# Antibody Fv variants against bovine uteroglobin

The surface covered by this binder is a mostly helical patch of uteroglobin, a small secreted protein, here from Bos taurus. The patch brings together the two ends of the target chain and mixes hydrophobic side chains with polar and charged ones. The binder is an antibody Fv, made of a heavy and a light variable domain.

Target sequence: EVCPSLLYVLGNLIAGTPSSFEATLEPFSPDEDMKEATSQLKTLVDTLSPKAKDSMLELMMKIIQSPECA

Starting design: VH: EVQLVQSGAEVKKPGSSVKVSCKASGGTSRYYLVSWVRQAPGQGLEWMGGILPRLGTANYAQKFQGRVTITADESTSTAYMELSSLRSEDTAVYYCARLEVFPGYLPDSWGQGTLVTVSS VL: NFMLTQPHSVSESPGKTVTISCTRSSGRIYSGYLYWYQQRPGSAPTTVIYRHDQRPSGVPDRFSGSIDSSSNSASLTISGLKTEDEADYYCQSNDFNLNSMVFGGGTKLTVL

The predicted pose of the binder on its target:
């Protein structure tokens, strides 16, 4: 089963701003190495085309609605 | 802010059908859930079903399976709920509610409600 | 496939604080997003809390939400009660296994 907090984090990774993504992580108290790694990941994701980002979000919606996540 | 405007009140006879519309204005996300929730007089909120318009996928509460059809038209930003084989206990206010799923932090919106009265 | 249980009614005086509980019958309270809705007589519900503890724009900060894992419950807390807060309040969560919304039975708040 998919944790709702993880969906919120991933949605902001793909469709959020750097600051909104960083805010989704704060409840989990990331250390400095974790912050650096996730910042690097956000930078890379932000280089994806809008079409690629839309495709990723659409796939995430299909996964959430699938029987496997029931 | 997303605004949801529903079609007007209806008076129906037992055995007939009703189709309620829910038009959204504002809002920018293509990834949202539209749910239909009803409230009989003096009762709580009861989920009937919902749809992800981007995917066209609808799900229904078991109680309404076979009597309810939920559809959406993304080009007009409108969702529809049709309830067939109406009975007097279907008299209720019918609401649409919208939740934007990504990025996942926007609050839902509710339509103003549509009173459907089923009487002979 | 779970239920959310709320007290039928609560009451308190203006200026005081009230807490409305919402207890999940099976599974974990964190397994779906937790929402709180306010419904005044004759009106549609409006969201006062989303995603467990977040307030929509325009909702006063005297409304707060919380989760308690040990009691498997959520709470809506309203401080500085005003007569305008008199309404029905519903908690709601998602059942991702059934792709459905689950509502609590509602709590009538009376401000005396």
């Amino acid at each position: 089963e998919v944790c709702p907090s993880l969906l919120y984090v991933l949605g902001n990774l793909i469709a959020g701003t750097p600051s909104s993504f960083e805010a989704t992580l704060e409840p989990f108290s990331p250390d400095e190495d974790m912050k650096e790694a996730t910042s690097q990941l956000k930078t890379l994701v932000d280089t994806l085309s809008p079409k690629a980002k839309d495709s990723m979000l659409e796939l995430m919606m299909k996964i959430i609605q699938s029987p496997e996540c029931a | 802010e997303v605004q949801l405007v529903q079609s007007g009140a209806e008076v129906k006879k037992p055995g007939s059908s009703v189709k309620v519309s829910c038009k959204a204005s504002g809002g920018t996300s293509r990834y949202y859930l539209v749910s239909w929730v009803r409230q009989a007089p003096g009762q709580g909120l009861e989920w009937m079903g919902g749809i992800l318009p981007r995917l066209g996928t609808a799900n229904y509460a078991q109680k309404f399976q076979g009597r309810v059809t939920i559809t959406a038209d993304e080009s007009t930003s409108t969702a529809y709920m049709e309830l067939s084989s109406l009975r007097s206990e279907d008299t209720a206010v019918y609401y649409c509610a919208r939740l934007e799923v990504f990025p996942g932090y926007l609050p839902d919106s509710w339509g103003q409600g549509t009173l459907v009265t089923v009487s002979s | 496939n779970f239920m959310l249980t709320q007290p039928h009614s609560v009451s308190e005086s203006p200026g005081k604080t009230v807490t409305i509980s919402c207890t999940r019958s099976s599974g974990r309270i964190y397994s779906g997003y937790l929402y709180w809705y306010q419904q005044r007589p004759g009106s549609a519900p409006t969201t006062v809390i989303y995603r467990h503890d977040q307030r929509p724009s325009g909702v006063p900060d005297r409304f707060s939400g919380s989760i308690d894992s040990s009691s498997n419950s959520a709470s809506l807390t309203i401080s500085g009660l005003k007569t305008e807060d008199e309404a029905d309040y519903y908690c709601q969560s998602n059942d991702f296994n059934l792709n459905s919304m689950v509502f609590g039975g509602g709590t009538k708040l009376t401000v005396l």

Every structure and binding effect described here is computed, and none has been measured. Binder residues carry the prefix H: for the heavy chain or L: for the light chain, while target residues have no prefix. Numbering is sequential along each chain and follows no antibody scheme. Each step is made from the running best, initially the starting design, and compared with it.

## The binder's CDR loops

Step 1 combines H:N59T + H:G104W + L:N99Y, in CDR-H2, CDR-H3 and CDR-L3. The starting design cannot be placed reliably on the target, so the old residues have no assignable contacts. After these mutations, the binder is predicted to bind as poorly as before. Its placement remains uncertain despite the added aromatic surface, and the set is dropped.

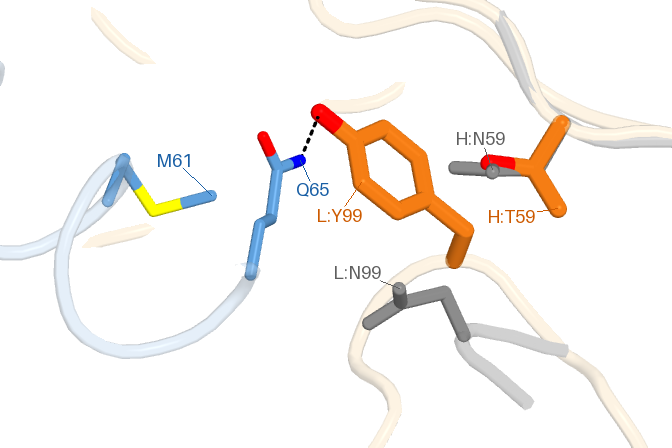
L:N99Y and H:N59T near M61 and Q65, with the old binder laid onto the new pose, old side chains in gray, new ones in orange and target residues in blue. Throughout, dashed lines are the polar contacts of just the one model drawn; the text counts only contacts that most of the models share.

Step 2, H:Y31V, replaces a CDR-H1 tyrosine, whose partners are unknown, with a small branched side chain. The predicted verdict is neutral for binding, which stays poor. No dependable pose emerges, and the tyrosine stays.

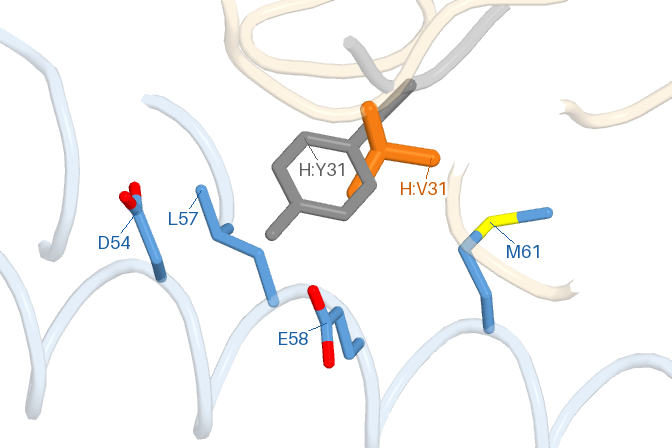
H:Y31V beside target residues D54, L57, E58 and M61.

Step 3 is H:L52I, at a CDR-H2 leucine that likewise has no defined contacts. Taken on its own, the mutation appears binding-neutral in the prediction. Moving the branch point of the side chain leaves the complex just as poorly defined, so it is not kept.

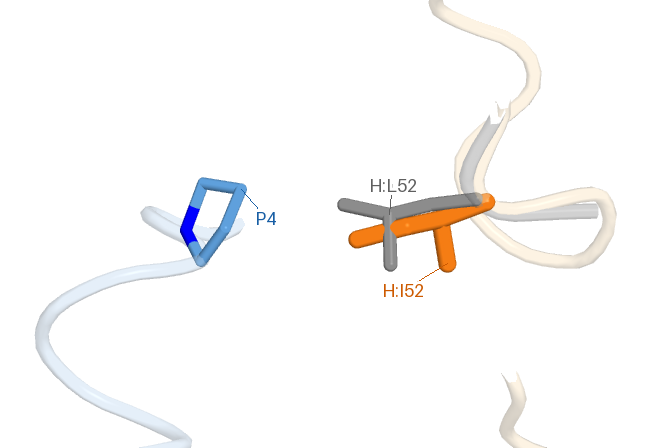
H:L52I near target P4, with the old binder superimposed on the new pose.

Step 4, L:R51K, exchanges one positive side chain for another in CDR-L2, again without reliable contacts for the original. Put simply, this binder is expected to stick to the target as weakly as before. There is no trustworthy interface to interpret, and the starting design remains the running best.

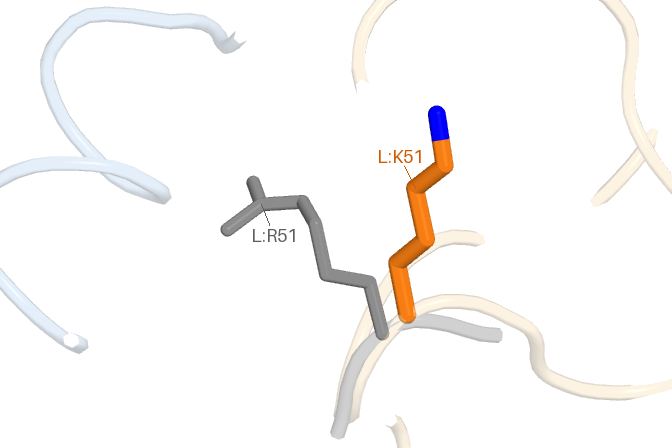
L:R51K, with the old binder laid onto the new pose and no target residue near enough to draw.

Step 5 pairs H:R30K + H:Y105F, conservative changes to CDR-H1 and CDR-H3 residues whose contacts are unresolved. After both mutations, predicted binding is as poor as at the start. The Fv still has no settled position, and the pair is set aside.

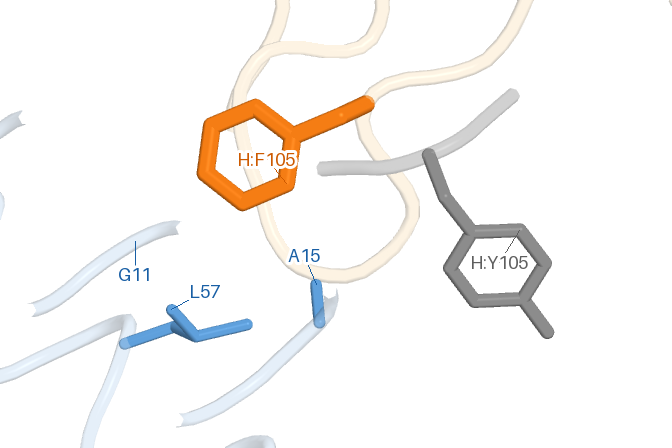
H:Y105F near G11, A15 and L57, with the old binder overlaid on the new pose.

Step 6 makes H:Y31F + L:N97G, removing a hydroxyl in CDR-H1 and an amide side chain in CDR-L3. Neither old residue has an established partner. The computed verdict is stabilizing for binding, and the variant becomes the running best.

The Fv now adopts a credible pose, with H:F31 against L57 and E58 and L:G97 just reaching I64 and Q65. Phenylalanine suits a surface formed by a leucine and the carbon stem of a glutamate, while glycine may let CDR-L3 bend closer to the target. Either mutation, or both, could be responsible.

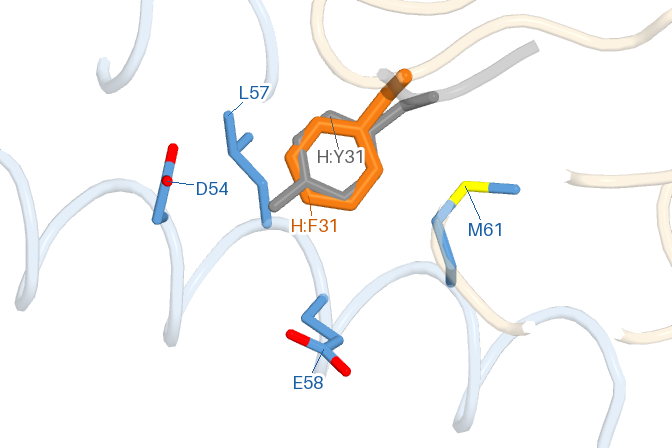
H:Y31F with target residues D54, L57, E58 and M61.

## The P4 to Y8 face and the Q65 edge

Step 7 is L:Y33F in CDR-L1. The tyrosine rests on P4 and hydrogen bonds to its backbone. Taken on its own, the mutation appears to favor binding in the model, and it is carried forward. L:F33 gives up the hydrogen bond but lies against both P4 and Y8. A plausible reading is that the ring, no longer tethered by its hydroxyl, fits better against the proline and the target tyrosine. A hydrogen bond at an interface does not always repay the cost of taking its groups out of water.

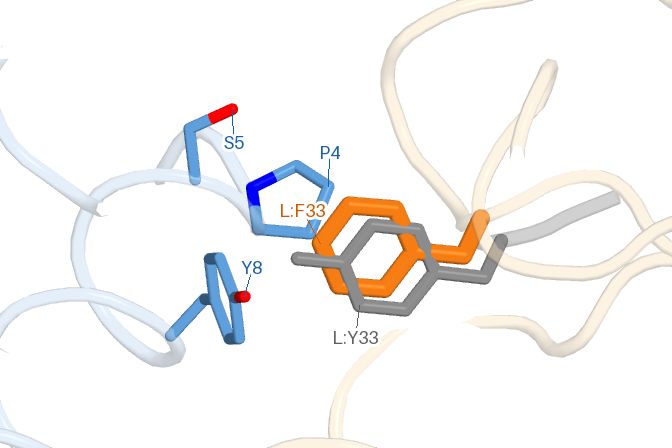
L:Y33F next to target P4, S5 and Y8.

Step 8 combines H:L52Q + H:T57H + L:F96I. In the running best, H:L52 lies against M61 and Q65, H:T57 hydrogen bonds to Q65, and L:F96 covers V2 and C69. Put simply, the set is predicted to make the binder stick less tightly, and it is dropped.

H:Q52 keeps the leucine's partners and adds a hydrogen bond to Q65, but H:H57 only grazes that residue. L:I96 meets L7 and C69. Elsewhere, new contacts include a salt bridge from H:R54 to D54, while H:F102 and H:Y105 lose L7 and L:F33 loses Y8. The lost aromatic packing may outweigh the polar gains, though no single mutation can be blamed.

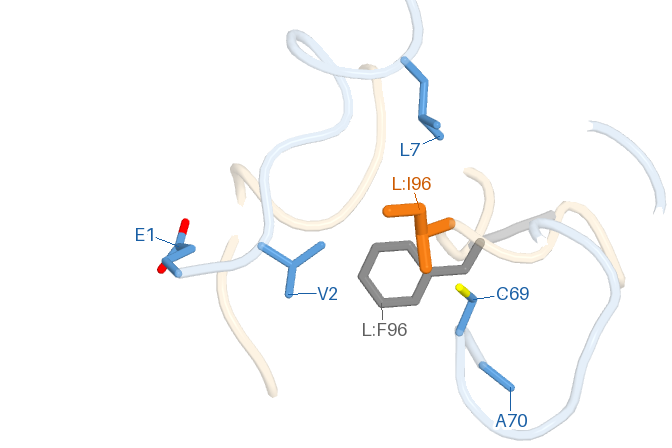
L:F96I among target residues E1, V2, L7, C69 and A70.

Step 9 tests H:Y105F alone, at a CDR-H3 tyrosine that sits on L7 and Y8. After the mutation, the binder is expected to bind about as before, so the running best is unchanged. The phenylalanine keeps both partners, although H:F102 slips off L7. The ring seems to supply the contact here, with little contribution from the hydroxyl.

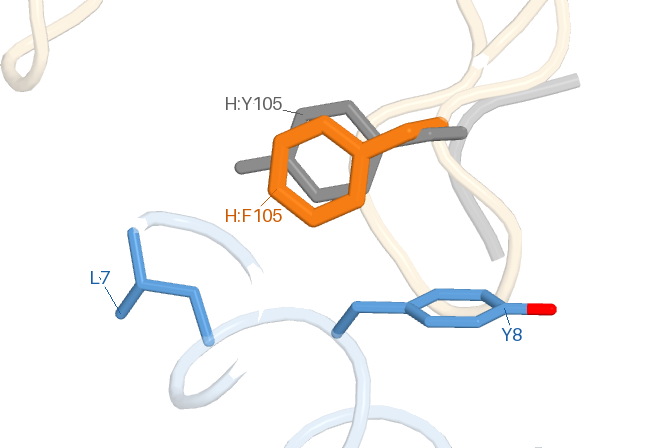
H:Y105F beside target L7 and Y8.

Step 10, L:N99K, lengthens a CDR-L3 residue that only brushes Q65. The predicted verdict is slightly stabilizing for binding, and the lysine joins the running best. It lies along Q65 and hydrogen bonds to the backbone of Q65 and S66. Its reach probably helps, since backbone carbonyls near the end of a helix are good partners for an ammonium group. H:T57 loses its bond to Q65, while H:R54 gains packing on E58 and H:P103 forms a backbone-to-backbone hydrogen bond with N12.

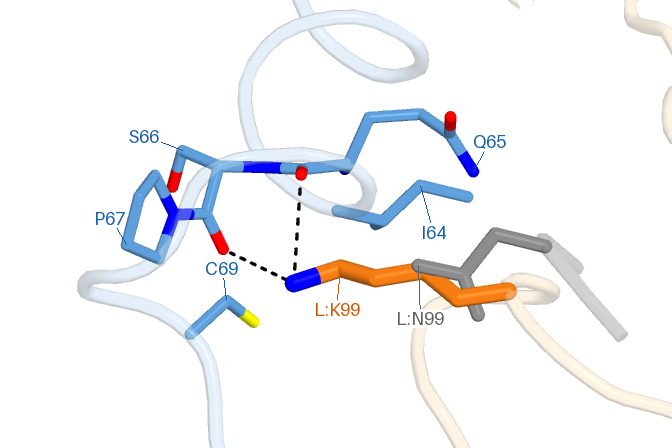
L:N99K with target I64, Q65, S66, P67 and C69.

## The surface around M61 and its flanks

Step 11 makes H:F102L + L:Y30V + L:F33M. H:F102 sits between the target's helices, touching L7, G11, L57, M60 and M61. L:Y30 skims P4, and L:F33 rests on P4 and Y8. Taken together, these mutations appear to strongly disfavor binding in the prediction, and none is kept.

The variant can no longer be positioned reliably. Each mutation replaces a flat ring with a nonaromatic side chain, so hydrophobic character alone seems insufficient. The central location of H:F102 makes its loss a natural suspect, but this step does not isolate it.

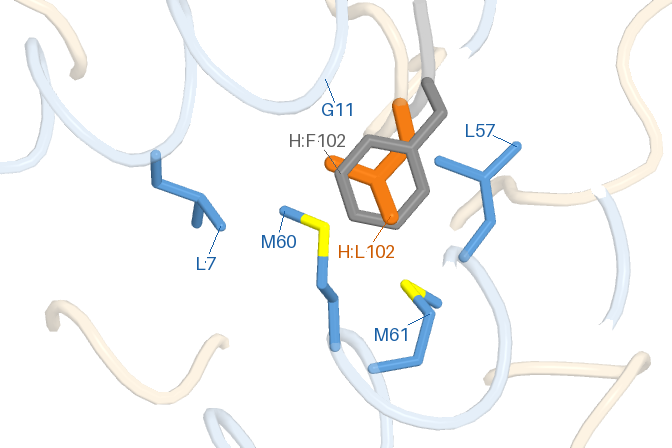
H:F102L surrounded by target L7, G11, L57, M60 and M61.

Step 12 is H:L55W, at a CDR-H2 leucine nestled against E58, M61 and K62. Put simply, the mutation is predicted to make the binder stick far less tightly, and the leucine stays. With the pose now uncertain, no contacts can be assigned to the tryptophan. The likely problem is size: leucine fits against methionine and the carbon stems of charged residues, where a rigid indole may not find room.

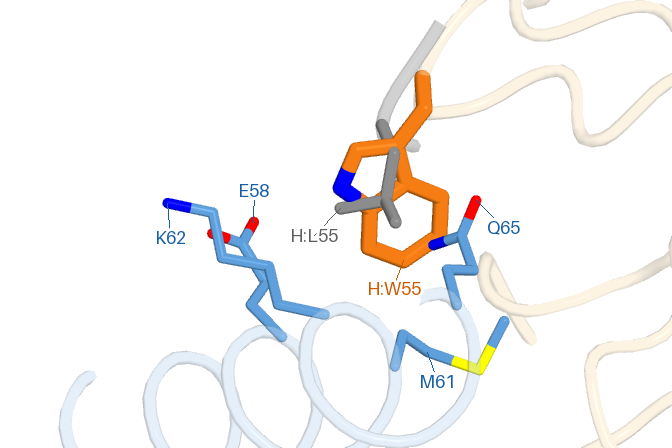
H:L55W near target E58, M61, K62 and Q65.

Step 13 combines H:R30K + L:Y30R + L:H52Y. H:R30 forms a salt bridge with D54, L:Y30 makes glancing contact with P4, and L:H52 has no consistent partner. After these mutations, the binder is predicted to bind tighter, and all three enter the running best. H:K30 preserves the salt bridge, L:R30 and L:Y52 only brush P4, and H:V101 loses its contact with M61. These contacts do not explain the gain.

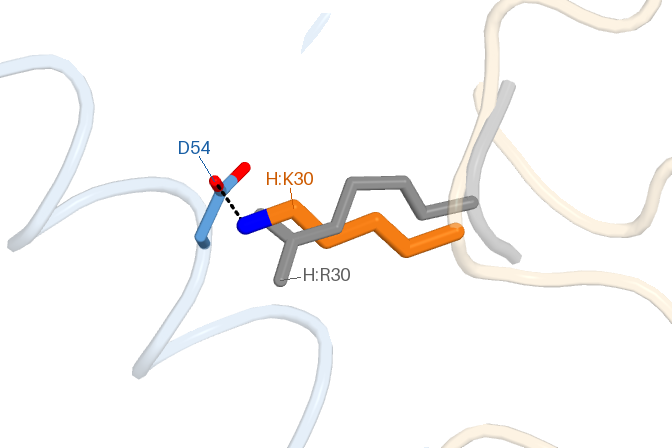
H:R30K beside target D54.

## CDR-L3 and the target's C-terminal end

Step 14 makes H:G104F + L:G97N + L:K99N, adding a ring to CDR-H3 and restoring two starting asparagines. H:G104 lies just within reach of Y8 and N12. L:G97 hydrogen bonds through its backbone to Q65, and L:K99 bonds to the backbone of Q65 and S66. The computed verdict is strongly destabilizing for binding, so the running best stands.

H:F104 meets N12 and G16. L:N97 bonds to the C69 backbone and touches A70, while L:N99 contacts Q65 without the lysine's hydrogen bonds. Heavy-chain contacts also shift, with H:F31 leaving M61 and H:L52 leaving Q65, despite gains elsewhere. Disruption around Q65 may explain the drop, but replacing the glycine could also distort CDR-H3.

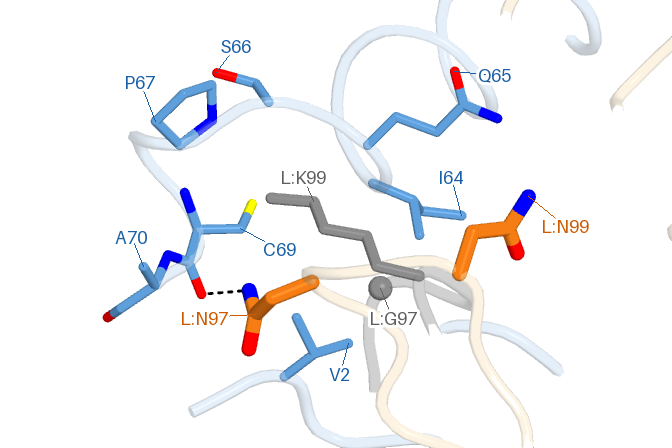
L:G97N and L:K99N near target V2, Q65, S66, C69 and A70.

Step 15 combines H:L52I + L:S31I + L:K99N. H:L52 leans on M61 and Q65, L:S31 hydrogen bonds to E1, and L:K99 holds the backbone of Q65 and S66. Taken as a set, the mutations appear to disfavor modelled binding by a wide margin, and they are discarded. No reliable pose remains. Removing polar contacts at both ends of the target chain while reshaping a side chain on M61 may be too much at once, though the individual effects are unknown.

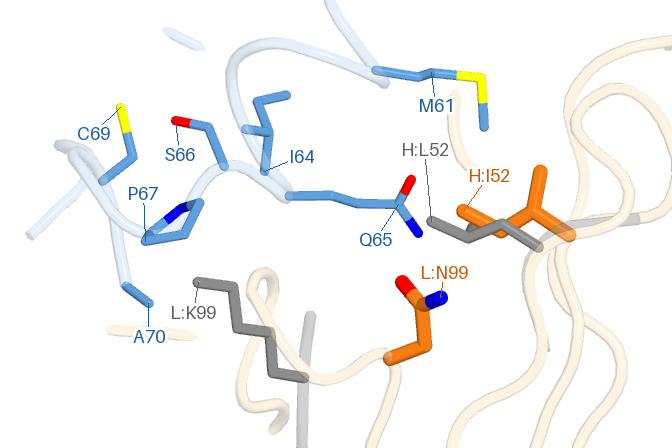
L:K99N and H:L52I with target residues including M61, I64, Q65 and S66.

Step 16 pairs H:R54K + L:K99Y. The arginine lies against E58 and forms a salt bridge with it, and L:K99 has its bonds to the Q65 and S66 backbone. Put simply, the pair is expected to loosen the binder's hold, and it is not kept.

H:K54 still touches E58 but lacks the salt bridge. L:Y99 packs against Q65 and hydrogen bonds to it, without the former backbone bonds. Among other shifts, H:N59 loses its bond to Q65 as H:T57 gains one, and H:F102 leaves L7. Both mutated positions give up a specific polar interaction, and either loss could account for the result.

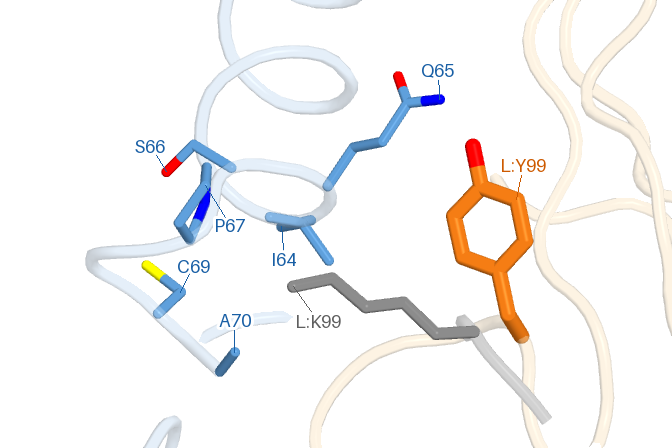
L:K99Y near target I64, Q65, S66, P67, C69 and A70.

## Aromatic contacts and the E1 rim

Step 17 makes H:Y105F + H:D108V + L:D53N. H:Y105 now rests on L7, and neither aspartate has a persistent target contact. After these mutations, the binder is predicted to bind tighter, and the variant becomes the running best.

H:F105 touches L7 and Y8, while H:V108 and L:N53 still lack steady partners. H:V101 regains M61, L:R28 forms a salt bridge with E1, and L:R30 also meets E1. In exchange, L:S31 loses E1 and L:F96 loses V2. Because H:Y105F alone is neutral in step 9, the removal of negative charge may matter, perhaps by easing the approach to an acidic surface or by altering loop shape. The background differs from step 9, however, so credit stays with the set.

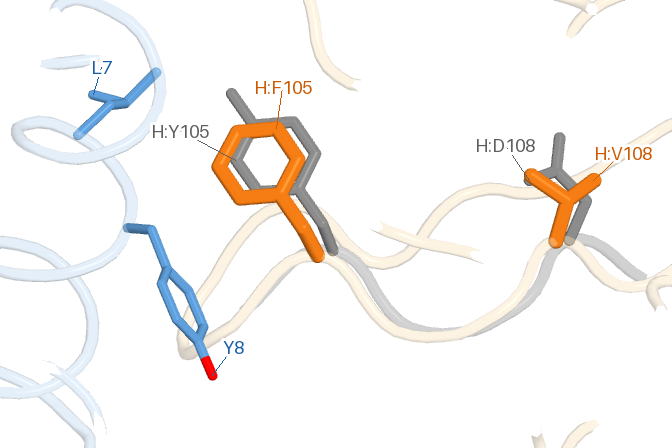
H:Y105F and H:D108V, shown with target L7 and Y8.

Step 18 pairs H:S29F + L:F96V. The serine has no regular contact with the target, whereas L:F96 covers C3, I64 and C69. The predicted verdict is roughly neutral for binding, and the running best is retained. H:F29 finds no steady partner, and L:V96 touches V2 instead. L:S31 takes over E1 from L:R28 and L:R30, and H:L55 loses E58. The contacts do not show why the reduced packing costs so little.

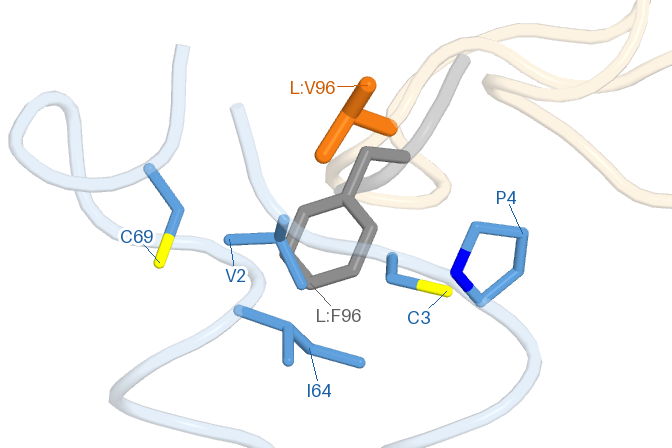
L:F96V among target V2, C3, P4, I64 and C69.

Step 19, H:F31W, enlarges the ring that lies across D54, L57, E58 and M61. Taken on its own, the mutation appears about binding-neutral in the prediction, so the phenylalanine stays. Tryptophan covers the same residues. At E1, the L:R28 salt bridge gives way to hydrogen bonds from the L:R28 backbone and L:S31. Unlike H:55, this position seems to have room for an indole, but the larger ring reaches no new partner.

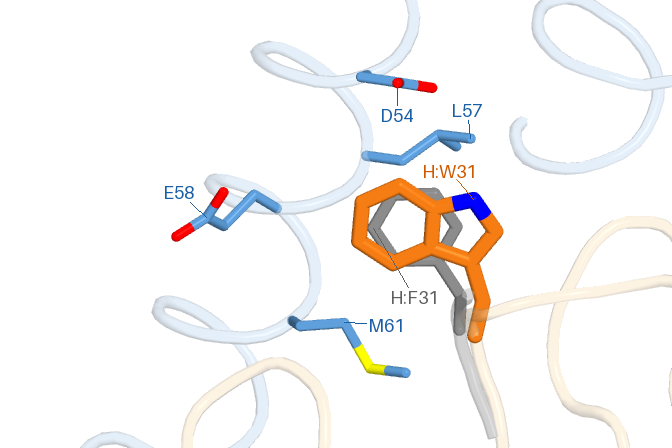
H:F31W against target D54, L57, E58 and M61.

## The whole interface

The best design overall is the variant from step 17. Relative to the start, it carries H:R30K + H:Y31F + H:Y105F + H:D108V + L:Y30R + L:Y33F + L:H52Y + L:D53N + L:N97G + L:N99K. Its predicted binding is far better than that of the starting design, although confidence in the modelled interface is only moderate.

Final design: VH: EVQLVQSGAEVKKPGSSVKVSCKASGGTSKFYLVSWVRQAPGQGLEWMGGILPRLGTANYAQKFQGRVTITADESTSTAYMELSSLRSEDTAVYYCARLEVFPGFLPVSWGQGTLVTVSS VL: NFMLTQPHSVSESPGKTVTISCTRSSGRIRSGFLYWYQQRPGSAPTTVIYRYNQRPSGVPDRFSGSIDSSSNSASLTISGLKTEDEADYYCQSNDFGLKSMVFGGGTKLTVL

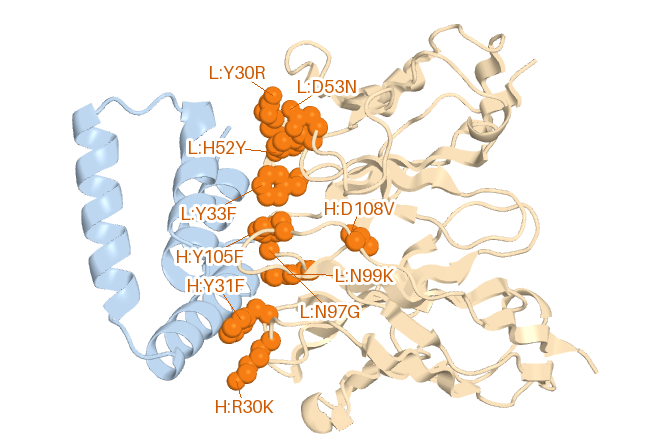
The whole final complex, with the target in pale blue, the binder in pale orange and the side chains that differ from the start as orange spheres.

The predictions favor a binder that lays aromatic rings on the target's hydrophobic helix faces. H:F102 occupies the center between L7 and M61, H:F31 covers L57 and M61, and H:F105 and L:F33 cover the stretch from P4 to Y8. Phenylalanine is preferred to tyrosine at L:33, whereas H:105 accepts either and H:31 tolerates tryptophan. Medium-sized aliphatic residues at H:52, H:55 and H:101 complete the packing around M61.

Around that center, the favored design matches acidic residues with positive ones: H:K30 with D54, H:R54 with E58 and L:R28 with E1. Hydrogen bonds link H:P103 to N12, L:R51 to Y8, and H:N59 and the L:G97 backbone to Q65. A lysine at L:99, long enough to reach the target backbone at Q65 and S66, adds a slight predicted benefit.

The predictions argue most directly against tryptophan at H:55. On evidence from combined mutations only, they also discourage removing the rings at H:102 and L:33, replacing the glycines at H:104 and L:97, and giving up the polar contacts of H:R54 and L:K99.